# Notebook: a three-helix minibinder against an SCP2 domain-containing protein from *Aeropyrum*

The surface covered here is a mostly helical face of the target: a greasy strip of leucines, bordered by arginines and a few small polar residues. A binder for it has to offer both oily side chains and well-placed charge. The target is the SCP2 domain-containing protein from *Aeropyrum*, and the binder is a 92-residue minibinder. Every structure and every outcome below was computed from models, not measured, and is to be read as a prediction.

Target sequence: MVQPRFPSKEWAEEFCKTLDSSEKYRSAAKGWVHPILFKISDGGQGFILDLKDGRCLGVQWFDDTSRADAPVIISGRLSDWLDVINGKVNPLTALLTRRLRIEKGDLSLILRYSAAAVAMVSAAQRVGVSGQQ

Starting binder sequence: NLGALEEELEELREDHRFLKKALEVARSKIERYGDDLEREARELAREFREFERLLKKVRNLEDVRENLPELRRSRDRAKKAAMKVIEIMQRQ

In silico complex, binder last:
Amino acid sequence: MVQPRFPSKEWAEEFCKTLDSSEKYRSAAKGWVHPILFKISDGGQGFILDLKDGRCLGVQWFDDTSRADAPVIISGRLSDWLDVINGKVNPLTALLTRRLRIEKGDLSLILRYSAAAVAMVSAAQRVGVSGQQ
Amino acid sequence: NLGALEEELEELREDHRFLKKALEVARSKIERYGDDLEREARELAREFREFERLLKKVRNLEDVRENLPELRRSRDRAKKAAMKVIEIMQRQ
Repeated sequence: MVQPRFPSKEWAEEFCKTLDSSEKYRSAAKGWVHPILFKISDGGQGFILDLKDGRCLGVQWFDDTSRADAPVIISGRLSDWLDVINGKVNPLTALLTRRLRIEKGDLSLILRYSAAAVAMVSAAQRVGVSGQQ
Repeated sequence: NLGALEEELEELREDHRFLKKALEVARSKIERYGDDLEREARELAREFREFERLLKKVRNLEDVRENLPELRRSRDRAKKAAMKVIEIMQRQ
């Protein structure tokens, strides 16, 4: 089956399943109980992952994130998200260089979960890397 | 123009906030990551203090315009130090 392209509802659903089966993510994300809204700022789409204690419980997809909200919101242009997913830039470095931005959420808490962020990128690579360069 | 200078100043202030939090988190994790993190956190602290010193001298947009190259260089050195700290802290 052809893998879904980033971004799409199908991609986000596969991403959540991949995270939920990732032991690296589960271990690194213990204690994290906040849903995260991921926004593609130049396209307007995005999705919320329902993250709890190392599990991904579900996805909410938005064709238009203008009414979407979550306790943590991270945004970026499509090209910047693709660079992170393809491993061209570390996700925390992308925040430091404003390629990704925290629109809502506690920076210190996000930094303390740096290993979980890297595990999320590894899971995303497994979903989307084969079809997008 | 004045809008571009205002944006530059806001970005410098955002970088200052990020670097400060990165240093604080790094210091809280020295026991876990040992001498490697302590060494890199000390470097980050030195570069952050210099960047903060320069930023504190900025009182208006003319100060931004006059000092932007030095501000950018200091901010970039502090960012390089922060990247090393982040690399250590993301180890499991």

In the starting model, binder helices 1 and 3 did the work. On helix 1, F18 sat against target L95, L96 and L107, with K21 also touching L107. V25 lay along S108, L111 and R112, and K29 rested on R112 while hydrogen-bonding to its backbone. Binder acids faced target arginines: E11 and D15 formed salt bridges with R98, and E14 with R101. E11 also made a backbone hydrogen bond to R98. On helix 3, K79 touched L96, M83 touched T93, I86 touched L92, and Q90 reached N90, S114 and V118. Binder R75 and K79 both stood near R98, like charge facing like charge. This design was the first parent.

## 1. M83K with I86A

The interaction between the target and the M83K, I86A variant was predicted to suffer relative to the parent, which stayed in place. In the parent, M83 rested on target T93 and I86 on L92, both from helix 3. With lysine and alanine there, the model offered no pose it could trust. Alanine is much smaller than isoleucine and probably left L92 poorly covered, but the two substitutions came together and cannot be separated.

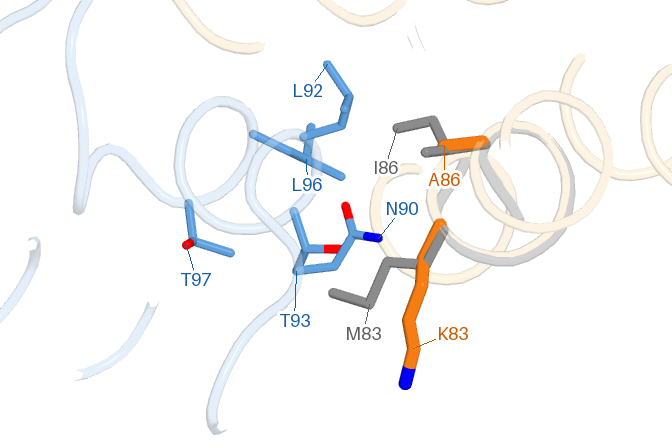
Close-up of M83K and I86A near target N90, L92, T93, L96 and T97, with the old side chains gray, the new ones orange and the target's residues blue. Only one of the repeated predictions is pictured each time, with dashes for its possible hydrogen bonds; the text follows the consensus of the predictions, so the two can differ.

## 2. A82V

The A82V variant was set against the parent, and its predicted binding to the target was inferior. The parent was kept. A82, on helix 3, only grazed target L96. Valine is bulkier and just as nonpolar, yet no reliable pose came back with it. One inference is that the added bulk did not fit easily beside L96.

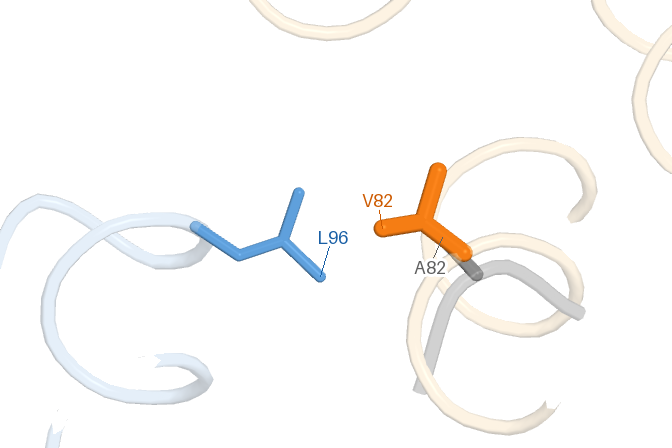
Close-up of A82V near target L96.

## 3. E11Y

The E11Y variant was built from the parent. Toward the target, it was predicted to be the weaker binder, so the parent was retained. E11, on helix 1, had lain against target R98, with a salt bridge and a backbone hydrogen bond to it. The tyrosine version had no dependable pose. Tyrosine carries no negative charge, so it could not have replaced the salt bridge, which probably counted against it.

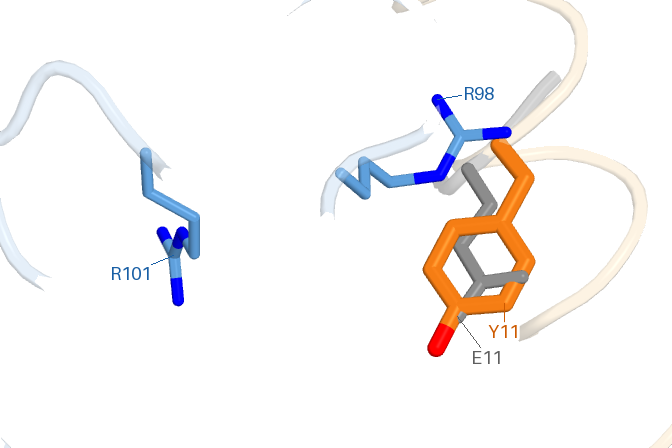
Close-up of E11Y near target R98 and R101.

## 4. V25T

The interaction between the target and the V25T variant was predicted to suffer, and the parent stood unchanged. V25, on helix 1, had nestled against target S108, L111 and R112. Threonine is close to valine in size but swaps a methyl group for a hydroxyl, and the model could not place this candidate with confidence. The likely cost was a more polar side chain facing L111.

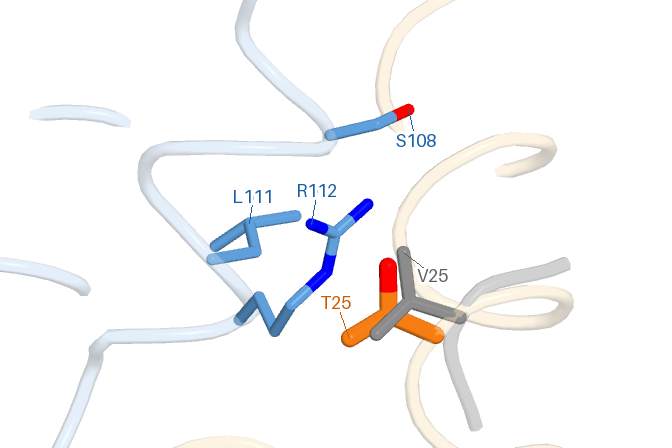
Close-up of V25T near target S108, L111 and R112.

## 5. M89F

The M89F variant was compared with the parent, and its predicted binding to the target was inferior. The parent remained. M89, near the end of helix 3, made only a glancing approach to target S114. The phenylalanine candidate yielded no trustworthy pose, and so slight a starting contact does not explain the result.

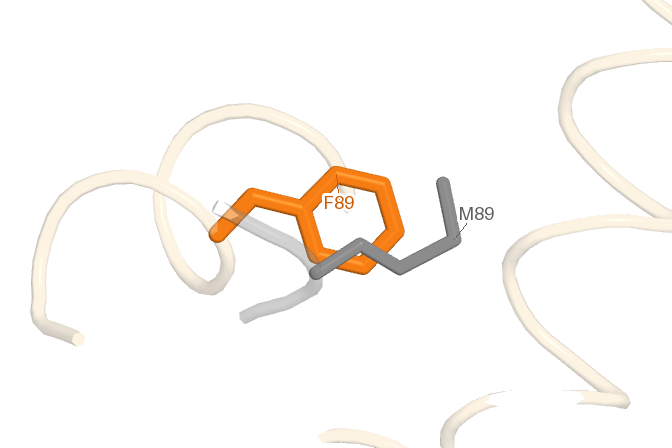
Close-up of M89F, with no target residue close enough to be drawn.

## 6. F18I with R91F

The F18I, R91F variant was built from the parent. Toward the target, it was expected to be the weaker binder, and neither substitution was carried forward. F18, on helix 1, had covered target L95, L96 and L107. R91, in the loop after helix 3, merely brushed A115. The model settled on no firm pose for the pair. Isoleucine has no aromatic ring and is smaller than phenylalanine, so it may have covered the leucines less well, though R91F could also have contributed.

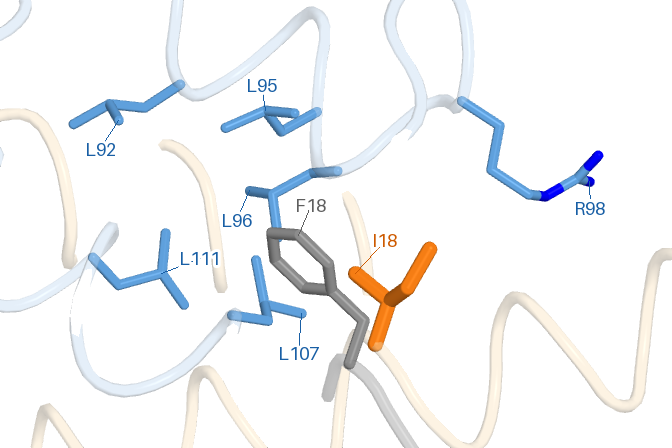
Close-up of F18I near target L92, L95, L96, R98, L107 and L111.

## 7. D15W with I86S

The interaction between the target and the D15W, I86S variant was predicted to suffer badly, and the parent was kept. D15, on helix 1, had held a salt bridge with target R98, while I86, on helix 3, had rested on L92. The new pair had no pose to rely on. One substitution removed a negative charge facing an arginine, and the other put a small polar side chain where an oily one had met a leucine. Either could have hurt, and this candidate does not show which did.

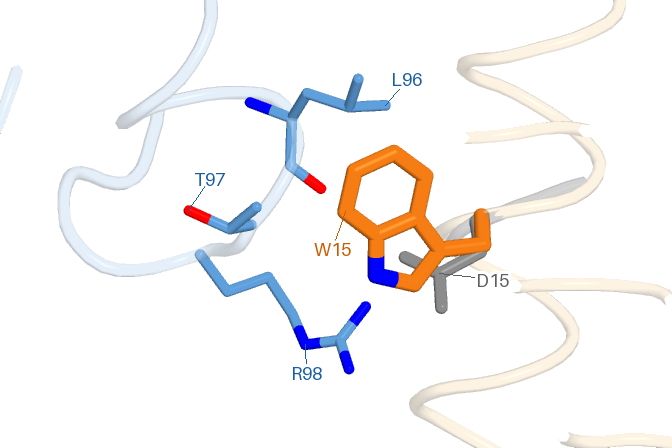
Close-up of D15W near target L96, T97 and R98.

## 8. K21W

The K21W variant was set against the parent, and its predicted binding to the target was superior. It became the new parent. K21, on helix 1, had touched target L107. W21 lay instead against L92, L111 and S114. F18 gained contact with L92, and Q90 came to rest on N90. There were costs: E11 lost its salt bridge with R98, E14 its salt bridge with R101, and V25 its contact with S108. A plausible reading is that the large aromatic surface against leucines outweighed the lost charge pairs.

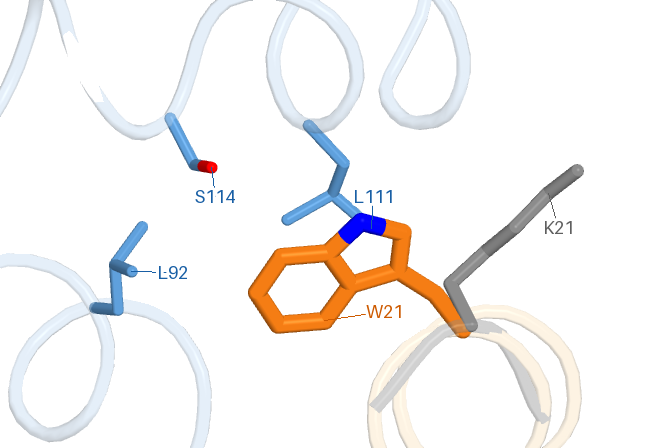
Close-up of K21W near target L92, L111 and S114.

## 9. K79E

The K79E variant was built from the parent carrying W21. Toward the target, it was predicted to be the weaker binder, and the parent stayed. K79, on helix 3, had rested on target L96 and hydrogen-bonded to its backbone, despite standing near the like-charged R98. E79 still touched L96 but no longer made that hydrogen bond, and F18 lost its contact with L92. Reversing the charge might have been expected to suit R98, yet no salt bridge appeared. The missing hydrogen bond is the likelier reason for the decline.

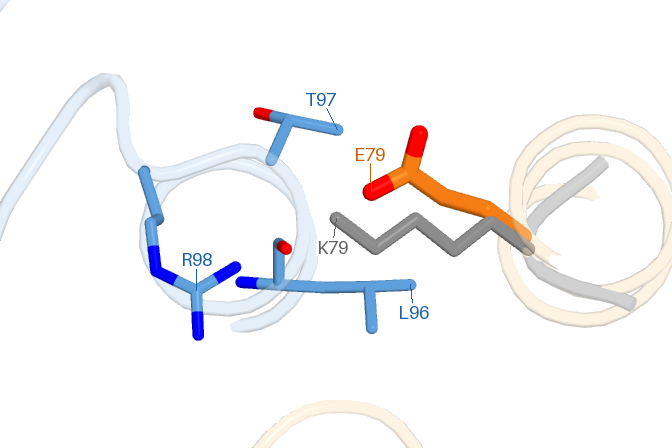
Close-up of K79E near target L96, T97 and R98.

## 10. A22L

The interaction between the target and the A22L variant was predicted to benefit greatly, and L22 joined W21 in the new parent. Position 22 is on helix 1, beside W21. Neither the old alanine nor the new leucine showed a lasting contact with the target, so the modelled contacts do not explain the gain.

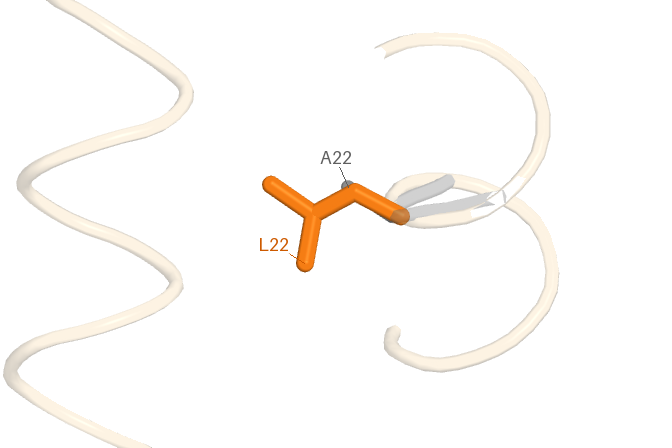
Close-up of A22L, with no target residue close enough to be drawn.

## 11. D15A with I86F

The D15A, I86F variant was compared with the parent, and its predicted binding to the target was far inferior. The parent held. D15 had paired with target R98 through a salt bridge, and I86 had lain against N90 and L92. No credible pose emerged for the two together. Alanine cannot form the salt bridge, and phenylalanine is larger than isoleucine, but this candidate could not say which change mattered more.

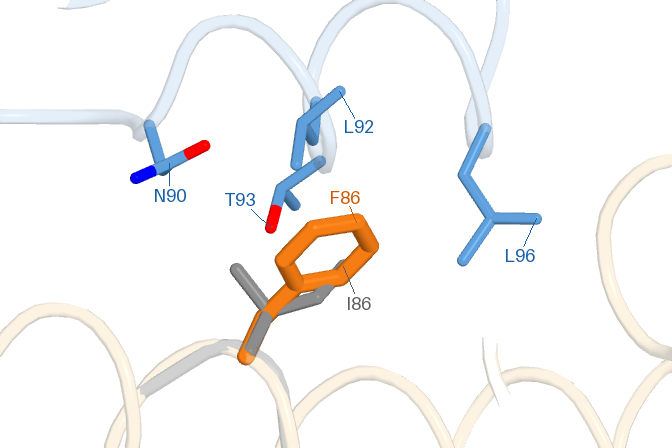
Close-up of I86F near target N90, L92, T93 and L96.

## 12. I86F

The I86F variant was built from the same parent, this time with D15 intact. Toward the target, it was predicted to be much the weaker binder, and the parent was unchanged. I86 had again been resting on target N90 and L92, and once more phenylalanine left the model without a convincing pose. The bulkier ring probably did not fit well there. This substitution alone was enough for a large predicted loss, so the previous candidate says little about D15A.

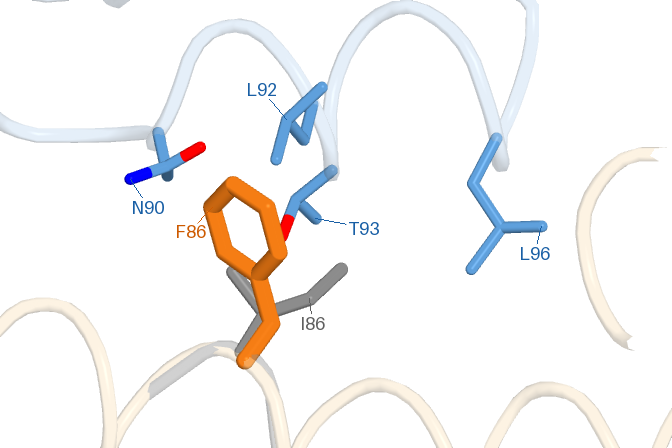
Close-up of I86F alone near target N90, L92, T93 and L96.

## 13. L19I with K79A

The interaction between the target and the L19I, K79A variant was predicted to suffer badly, and the parent remained. L19, on helix 1, had scarcely met target L96, whereas I19 rested on it. A79 also kept contact with L96, but the hydrogen bond from K79 to the L96 backbone was gone. Alanine's side chain cannot make such a bond, which may account for part of the loss. The share due to L19I is unknown.

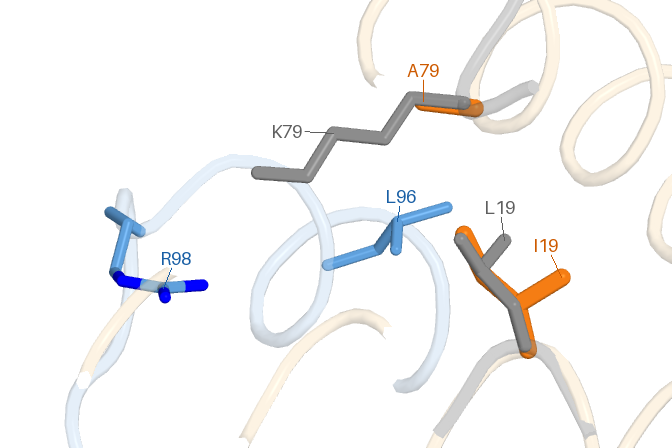
Close-up of L19I and K79A near target L96 and R98.

## 14. F18I with K79Y

The F18I, K79Y variant was set against the parent, and its predicted binding to the target was far inferior. Neither substitution was kept. F18 had by now covered target L92, L95, L96, L107 and L111, while K79 rested on L96 and bonded to its backbone. The new pair gave no pose to trust. Isoleucine offers less surface to the leucines than phenylalanine, and tyrosine lacks lysine's charge, but the two effects remained entangled.

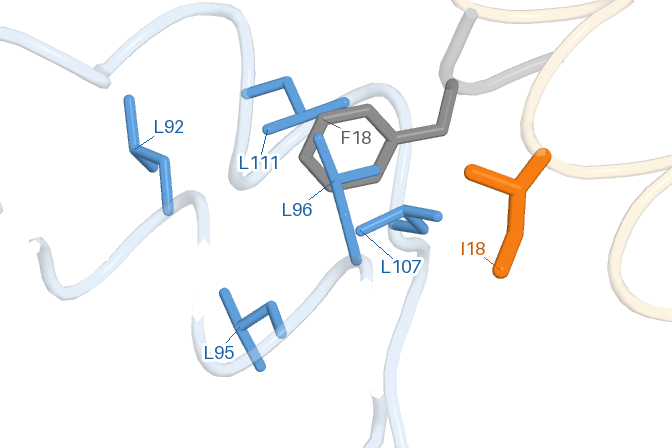
Close-up of F18I near target L92, L95, L96, L107 and L111.

## 15. W21K with M83E

The W21K, M83E variant was built from the parent. Toward the target, it was predicted to be the stronger binder, and it became the new parent, with K21, L22 and E83. The whole pose shifted. W21 had lain against target L92, L111 and S114, while K21 touched L107. M83 had rested on T93, and E83 just skimmed T93 and L96. E11 regained its salt bridge with R98, E14 its salt bridge with R101, and V25 its contact with S108. In exchange, E11 gave up its backbone hydrogen bond to R98 and a salt bridge with R101, and F18 lost L92. The recovered charge pairs may have helped, but the gain cannot be assigned to either substitution.

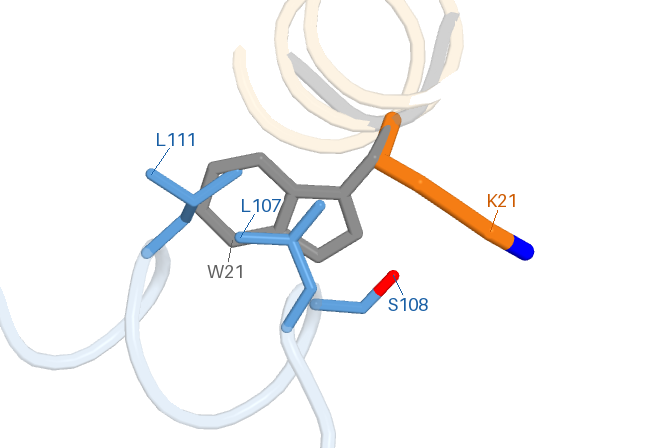
Close-up of W21K near target L107, S108 and L111.

## 16. F18L

The interaction between the target and the F18L variant was predicted to suffer badly, and the parent was kept. F18 had been resting on target L95, L96, L107 and L111. L18 still met the first three but not L111. I86 gained contact with L96, while E14 lost a salt bridge with R98 and K79 its contact with L96. Leucine is oily too, but smaller and without a ring, so greasiness alone was probably not enough here.

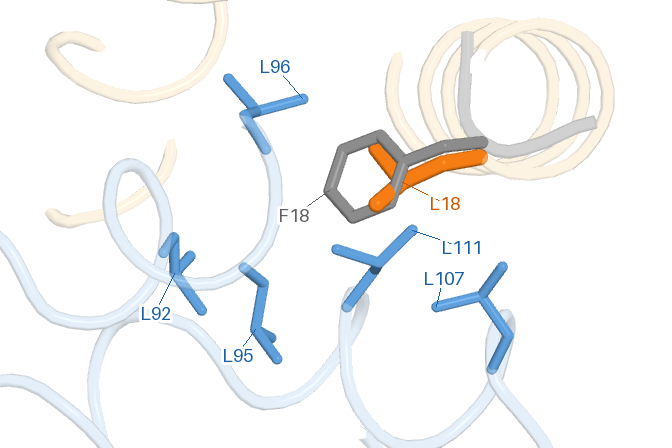
Close-up of F18L near target L92, L95, L96, L107 and L111.

## 17. E11W with K79W

The E11W, K79W variant was compared with the parent, and its predicted binding to the target was far inferior. The parent stood. E11 had lain against target R98 and formed a salt bridge with it, and K79 had rested on L96. With tryptophan at both positions, the model reached no pose worth reading. Losing the negative charge opposite R98 is one probable cost, but the pair cannot be untangled.

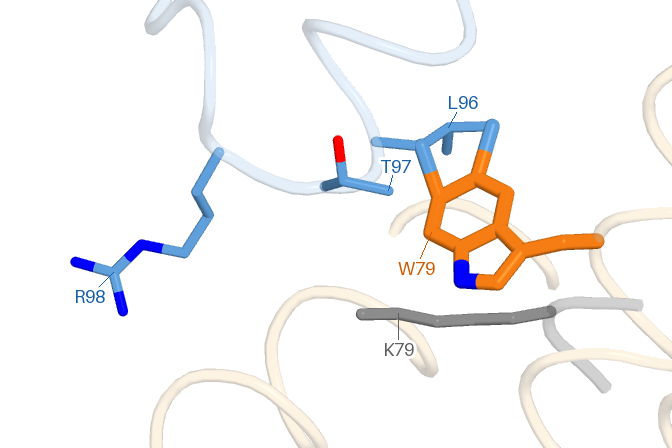
Close-up of K79W near target L96, T97 and R98.

## 18. K79Y

The K79Y variant was built from the parent. Toward the target, it was predicted to be much the weaker binder, and the parent was retained. K79 had touched target L96 while standing near R98. Y79 touched both L96 and T97 and removed the like charge, yet M89 lost its backbone hydrogen bond to S114. That loss may have contributed, but the contacts do not fully explain so large a drop.

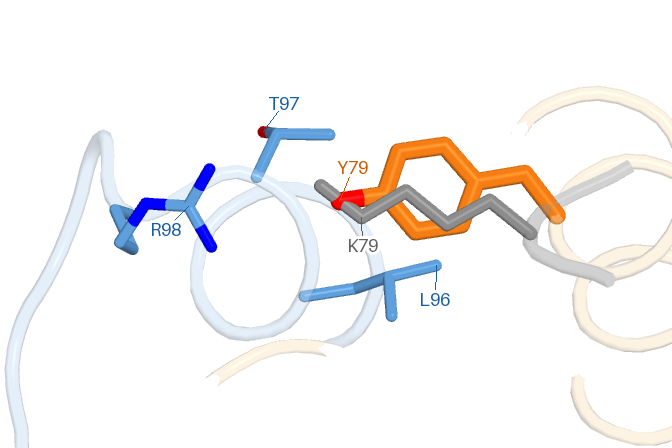
Close-up of K79Y near target L96, T97 and R98.

## The best candidate

The best design overall was the parent established by W21K with M83E. It differs from the start by A22L and M83E, since position 21 returned to lysine, and its predicted binding was far better than the starting design's. In its confidently modelled interface, L22 does touch target L111.

Final binder sequence: NLGALEEELEELREDHRFLKKLLEVARSKIERYGDDLEREARELAREFREFERLLKKVRNLEDVRENLPELRRSRDRAKKAAEKVIEIMQRQ

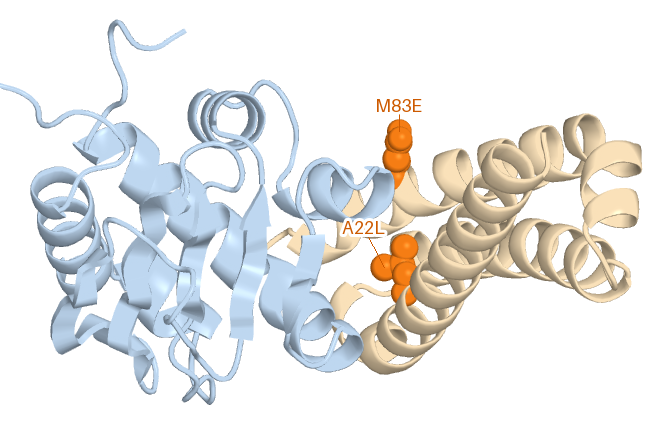
The whole final complex, with the target pale blue, the binder pale orange, and the side chains that differ from the start shown as orange spheres.

## What this target wants from a binder

The predictions favor a large aromatic side chain at binder position 18, against target L95, L96, L107 and L111. Leucine alone was much worse there, and isoleucine appeared only in losing pairs. Position 86 favors isoleucine against L92: phenylalanine alone was too much, and alanine and serine fared badly in company. V25 suits the stretch around L111 better than threonine.

Target R98 and R101 call for acids on helix 1. The case is clearest at E11, where tyrosine alone was worse. D15 and E14 fit the same pattern, but D15 changed only alongside I86, and E14 was never varied. Position 79 favors lysine despite its closeness to R98, as glutamate and tyrosine each failed alone, and alanine and tryptophan failed in pairs.

Leucine at position 22 brought a large predicted gain without an evident cause. Position 21 is less settled: tryptophan helped early, yet lysine returned in a later gain shared with M83E. Position 83 is equally open, because both of its substitutions came with partners. The predictions advise against extra bulk at A82 and M89, and against giving up helix 1's acids for aromatic rings.